Changing a nanobody against a Gamasina trafficking protein particle complex subunit

Target sequence: MAVALALINKDNSPLYLRTVAEPANGEVAHKLLYMLHTSLDVVEEKVNSSVPGKNDSRDLCLGVLYSLDEYKLYGYVTNTKIKIVIIVELGVAVQFRDNDLRNWFNRLHQAYTEVISNPFYVAGEEIKSKKFEAVVNDIMRKQ

Starting nanobody, numbered sequentially along the chain: QVQLVESGGGLVQPGRSLRLSCAASGYDISFHRAAWYRQAPGKQRELVASITLLDRTNYADSVKGRFTISRDNGKNTVYLQMNSLKPEDTAVYYCNVNRDEYWGQGTQVTVSS

This is the structural model for those sequences.
Amino acid sequence: MAVALALINKDNSPLYLRTVAEPANGEVAHKLLYMLHTSLDVVEEKVNSSVPGKNDSRDLCLGVLYSLDEYKLYGYVTNTKIKIVIIVELGVAVQFRDNDLRNWFNRLHQAYTEVISNPFYVAGEEIKSKKFEAVVNDIMRKQ
Amino acid sequence: QVQLVESGGGLVQPGRSLRLSCAASGYDISFHRAAWYRQAPGKQRELVASITLLDRTNYADSVKGRFTISRDNGKNTVYLQMNSLKPEDTAVYYCNVNRDEYWGQGTQVTVSS
């Protein structure tokens, strides 16, 4: 199940962060930040190590960025260098499907595109759109 | 060398509480799943409770609402609070860290009149 997701600007400043539940304490919050910061390093490595001309592929999904115990982090980078990271908790009895993940990334990317189409939205600022929140709520509730 | 040492087991009357502790040494548990398993005589070892590195918990149906798993990473210790104990909770309880990798020696819990 998706337990956290983040949208991150090209300068690595956060645009949006959502967790399935409030962190139990400050230590859990620090662990989430550690995992997200580590994922951004891996995103940079994957983008920089791509074969010349392959960075423009139709598939913006980077796959698994890394794993930490029961958690996998998946990455996605738009052509405008917006990064999307989803943290998935693997269940013992339920297999997570790659198609679900691609659907989630595509829906988040489209929702972000609608945010930046609003002329009153200032690029680089935190996302506060209710329509965007509705997409996030649907992704995180339907697990 | 890694050691997991369980403590807090014993003989108690039905309806009472016990708190099990699992102190780890030689291994930092902060970024790993921890769990409590139990094994009663003649039965297979079963998962009782688990806690992820993000403190998400899972419980066997037979203990939900009565048992609580927790961790204190500053003390490198995992706990199992067992309330409203029943005779069927009688077993050896084992601490486990990092799924199948590290196990304690076990602590006996006996619930009897």

All structures and binding effects described here are computed predictions, and none has been measured.

What happens with S30G+L53N+D55S? This mutant is predicted to bind far more weakly than the starting nanobody, which remains the reference, the best design so far. In the reference, Ser30 in CDR1 and Leu53 in CDR2 make backbone hydrogen bonds to the target's Lys31. Leu53 also rests against target Leu68 and Tyr71, and Asp55 against target Val28. The mutant cannot be placed on the target reliably. A polar asparagine may suit Leu53's hydrophobic surroundings poorly, and glycine may loosen CDR1, but the effects cannot be separated.

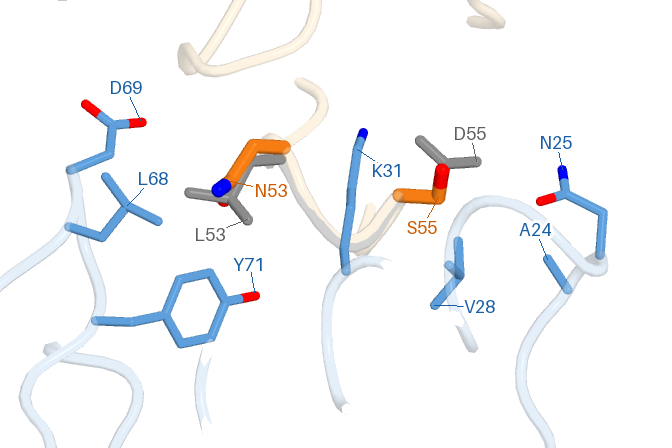
L53N and D55S, overlaid on the earlier pose near target Val28, Lys31, Leu68 and Tyr71, with old side chains gray, new ones orange and target residues blue. Throughout, dashed lines are the polar contacts of just the one model drawn; the text goes by what most predictions agree on, which may be fewer bonds.

How does R56N fare? Predicted binding is much weaker, so arginine stays. From CDR2, Arg56 forms a salt bridge with target Glu89 and lies against target Val3, both on strands. The mutant has no dependable bound structure, but asparagine is shorter and neutral, so it probably gives up both the reach and the charge pairing.

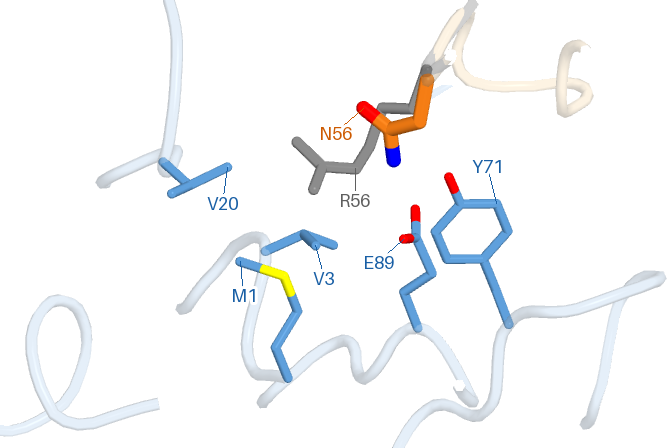
R56N, overlaid on the earlier pose near target Val3 and Glu89.

What does D55I do on its own? The mutant is predicted to bind much more weakly and is set aside. The nanobody's Asp55 touches Val28 on a target helix, and a hydrophobic isoleucine might seem a natural partner for valine. Yet no convincing complex emerges, and the old contact does not explain why. Isoleucine branches close to the backbone, which may be awkward in this part of CDR2.

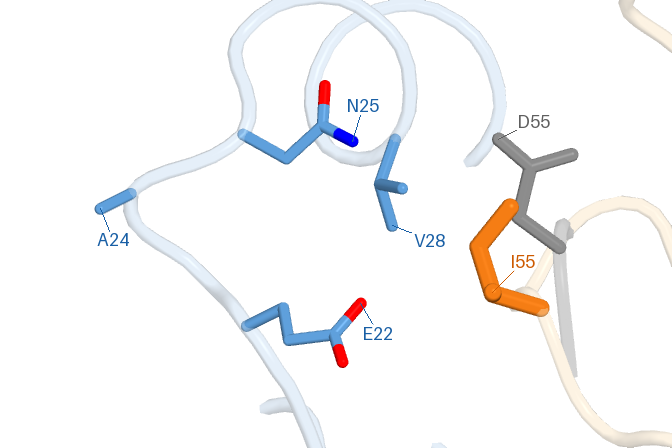
D55I beside target Asn25 and Val28.

What is the effect of T52Y? The prediction is for far weaker binding, and the reference is unchanged. Thr52 in CDR2 sits against target Tyr71 and hydrogen bonds to it, whereas the mutant's position on the target is uncertain. Tyrosine also has a hydroxyl, but carries it at the far end of a large ring, probably too far out to make the same bond and too bulky for the space.

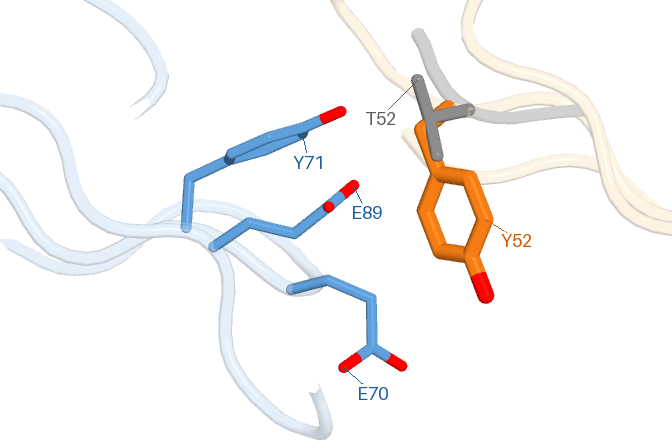
T52Y with target Glu70, Tyr71 and Glu89.

What about R33V? It is predicted to weaken binding greatly and is not kept. Arg33 in CDR1 meets an acidic target loop, making a backbone hydrogen bond to Asp69 and lying along Glu70, with which it forms a salt bridge. The mutant yields no trustworthy pose. Valine could in principle keep a backbone bond, so the loss of the long, positive side chain is the likelier cause.

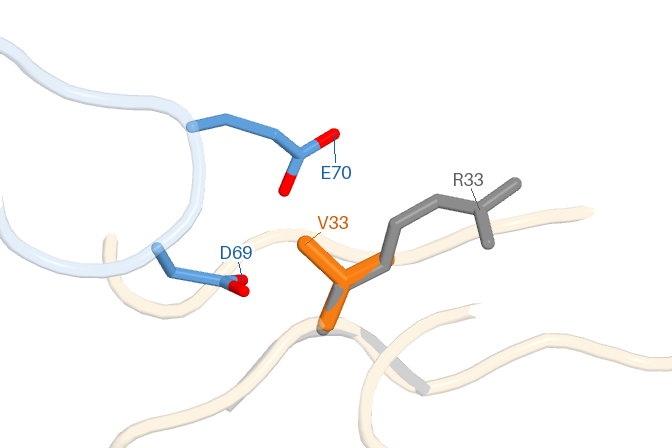
R33V, overlaid on the earlier pose near target Asp69 and Glu70.

How does R56L compare with the reference? It is predicted to bind far more weakly, with no well-defined binding arrangement, and is dropped. Leucine could offer target Val3 a hydrophobic surface, but it cannot replace Arg56's salt bridge with target Glu89. Since polar and hydrophobic replacements both do badly, arginine's charge and length appear to be what count.

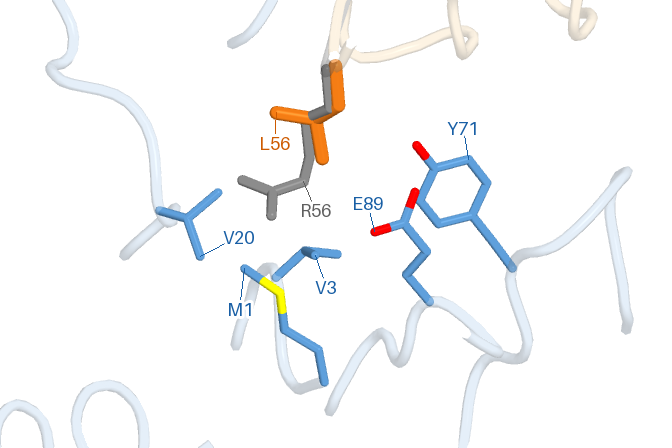
R56L near target Val3 and Glu89.

What comes of L53F+L54I+R56V? Much weaker binding is predicted, and none of these CDR2 changes is retained. In the reference, Leu53 contacts target Leu68 and Tyr71, Leu54 nestles among target Val28, Lys31, Leu32 and Tyr71, and Arg56 pairs with Glu89. The mutant's contacts cannot be read with confidence. Losing arginine could be enough, given the single changes at 56, so this says little about Phe53 or Ile54.

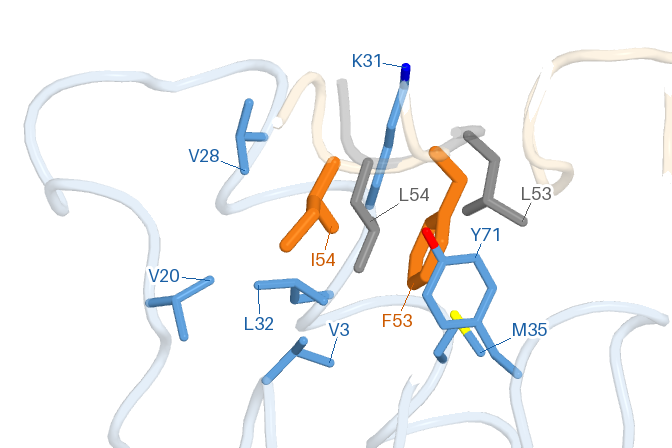
L53F and L54I among target Val28, Lys31, Leu32 and Tyr71.

Where does L54N lead? To a mutant predicted to bind far more weakly, so leucine stays. Leu54 lies between target Tyr71 and the helix bearing Val28, Lys31 and Leu32. No reliable complex is obtained with asparagine. The two side chains are similar in size, which suggests that the trouble is placing a polar amide on a largely hydrophobic patch.

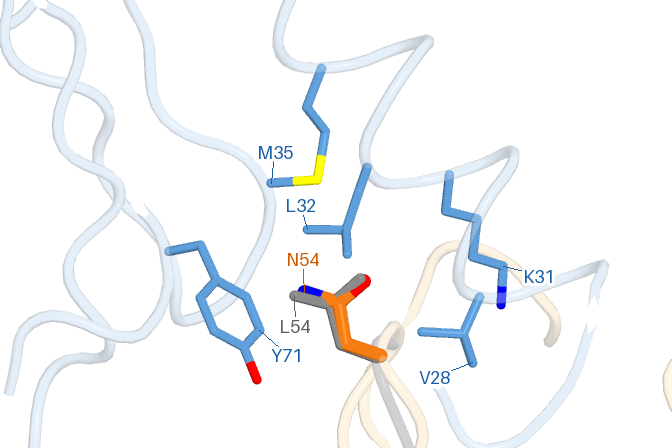
L54N, overlaid on the earlier pose near target Val28, Lys31, Leu32 and Tyr71.

What does F31W do? This mutant is predicted to bind more tightly and becomes the reference. In CDR1, the nanobody's Phe31 rests against target Lys31, Tyr34 and Leu68, and tryptophan keeps the same partners. Its larger ring system probably covers them more fully, the hydrocarbon part of the lysine included.

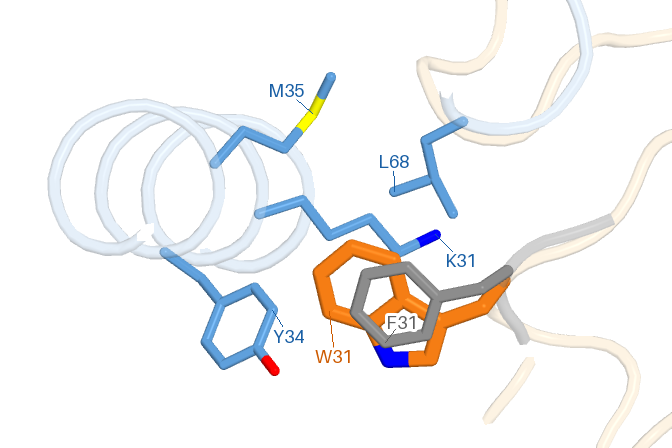
F31W with target Lys31, Tyr34, Met35 and Leu68.

What happens when H32V+D55F+N98K is added? The mutant is predicted to bind much more tightly, and all three changes pass into the new reference. In CDR1, His32 only grazes target Asp69, while Val32 sits properly against it, although the nanobody's Leu53 loses a contact with that aspartate. Phe55 keeps Asp55's contact with target Val28 and extends to Glu27. Lys98 in CDR3, like the asparagine before it, hardly reaches Asp69.

Which of these changes matters? None is tested alone, so the credit is shared. A flat ring may cover the helix better than aspartate or the branched isoleucine, while removing a negative charge near Glu27. Lysine may add a longer-range attraction to the acidic loop.

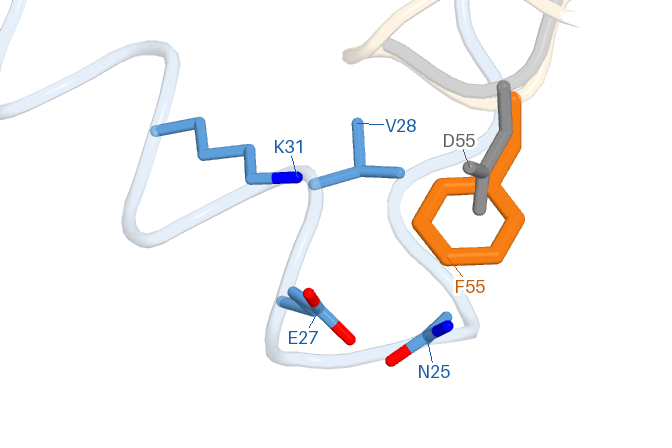
D55F beside target Glu27, Val28 and Lys31.

How does L54F turn out? It is predicted to bind more weakly, and the reference keeps leucine. Leu54 now contacts target Lys31, Leu32 and Tyr71. Phenylalanine keeps the last two, gives up Lys31 and reaches Val3, Val28 and Met35. However, the nanobody's Leu53 loses target Leu68, and Phe55 loses Val28. The larger ring seems to gain its contacts by displacing its neighbors in the loop.

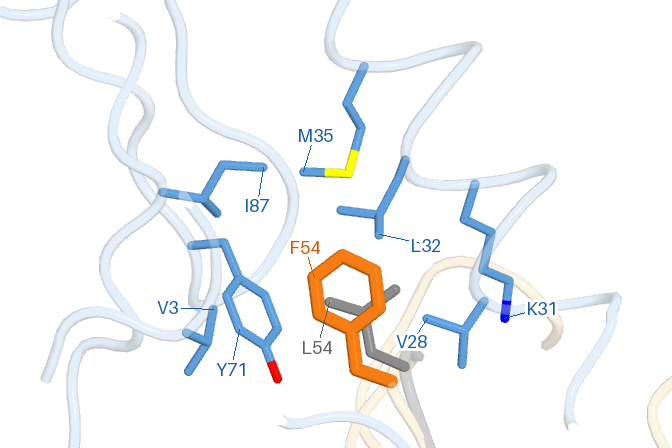
L54F among target Val3, Val28, Leu32, Met35 and Tyr71.

What is the result of S30K+L54K+F55W? Binding is predicted to be far weaker, with no credible docked structure, and the mutant is discarded. The changes affect Ser30, with its backbone bond to target Lys31, Leu54 on the hydrophobic patch, and Phe55 over target Glu27 and Val28. Both new lysines would bring positive charge near Lys31, and Lys54 would also face Leu32. These are plausible costs, but no one change can be blamed, and tryptophan's own effect is unknown.

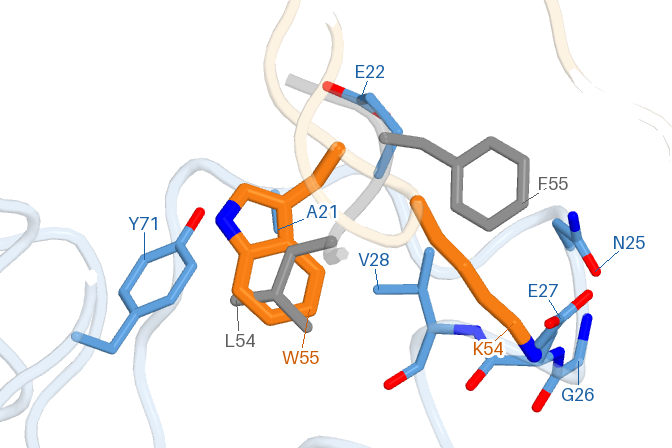
L54K and F55W, overlaid on the earlier pose near target Glu27, Val28 and Tyr71.

What about S30T alone? The mutant is predicted to bind much more weakly, so serine remains. Thr30 keeps the backbone hydrogen bond to target Lys31, and the only contact lost is elsewhere, between the nanobody's Arg56 and target Val3. The added methyl group may shift how the loops sit, but the contacts do not account for so large a drop.

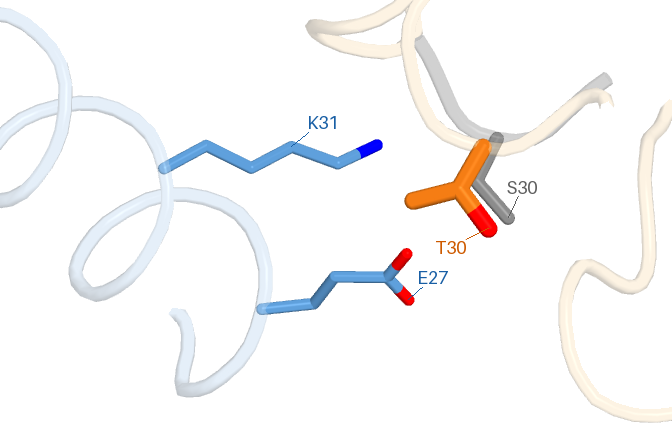
S30T near target Glu27 and Lys31.

How does T52N+L54V+R99Y do? It is predicted to bind far more weakly and is not carried forward. In the reference, Thr52 hydrogen bonds to target Tyr71, Leu54 covers the hydrophobic patch, and Arg99 in CDR3 lies against target Glu70 in a salt bridge. The mutant's placement is unresolved. Asparagine may misalign the hydrogen bond, valine may be too short, and tyrosine lacks the charge, though their separate shares are unknown.

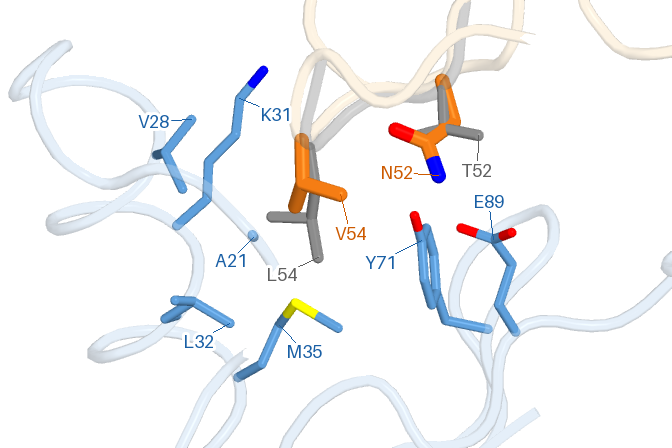
L54V and T52N, overlaid on the earlier pose near target Lys31, Leu32 and Tyr71.

What does T52S bring? Tighter binding is predicted, and this mutant becomes the reference. Like threonine, Ser52 touches target Tyr71 and hydrogen bonds to it, so the contacts alone do not explain the gain. Removing the methyl group may let the hydroxyl settle more comfortably, which would fit the poor result with bulky tyrosine.

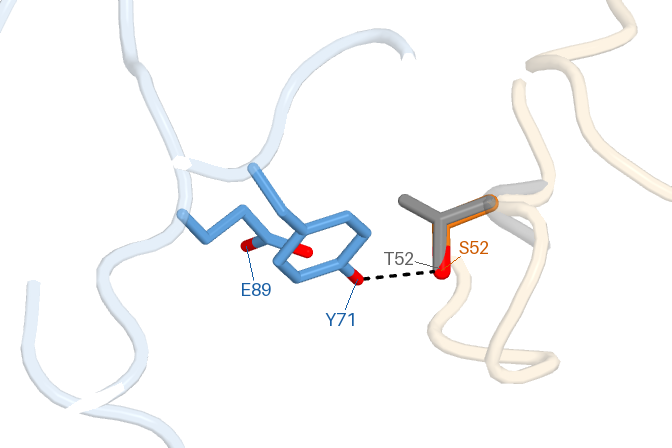
T52S with target Tyr71 and Glu89.

Which design is best overall? The one carrying F31W+H32V+T52S+D55F+N98K, which has a confidently modelled interface and is predicted to bind far more tightly than the starting nanobody.

Its sequence: QVQLVESGGGLVQPGRSLRLSCAASGYDISWVRAAWYRQAPGKQRELVASISLLFRTNYADSVKGRFTISRDNGKNTVYLQMNSLKPEDTAVYYCNVKRDEYWGQGTQVTVSS

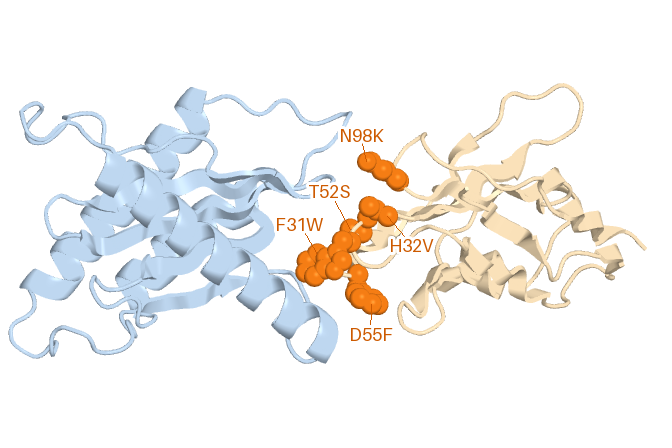
The whole final complex, with the target pale blue, the nanobody pale orange and the side chains that differ from the start as orange spheres.

What does this target want from a binder? The predictions favor close-fitting hydrophobic side chains from CDR1 and CDR2 against the target's helix and nearby Leu68 and Tyr71. That means tryptophan at nanobody position 31, leucine at 54, and a small hydroxyl at 52, where serine does best. Leu53 belongs to the same surface, though it is never changed alone. Val32, Phe55 and Lys98 are favored as a set. Ser30 holds a backbone bond to target Lys31, and the untested framework residue Asn73 hydrogen bonds to target Glu27.

The predictions also favor long, positive side chains facing the target's acidic residues: Arg56 at Glu89, and Arg33 and Arg99 at Glu70. In the final model Arg56 and Arg99 form salt bridges, while Arg33 lies against Glu70 and keeps its backbone bond to Asp69. They argue against short, neutral replacements at 33 or 56, a large ring at 52, a polar or bulkier residue at 54, isoleucine at 55 and even threonine at 30.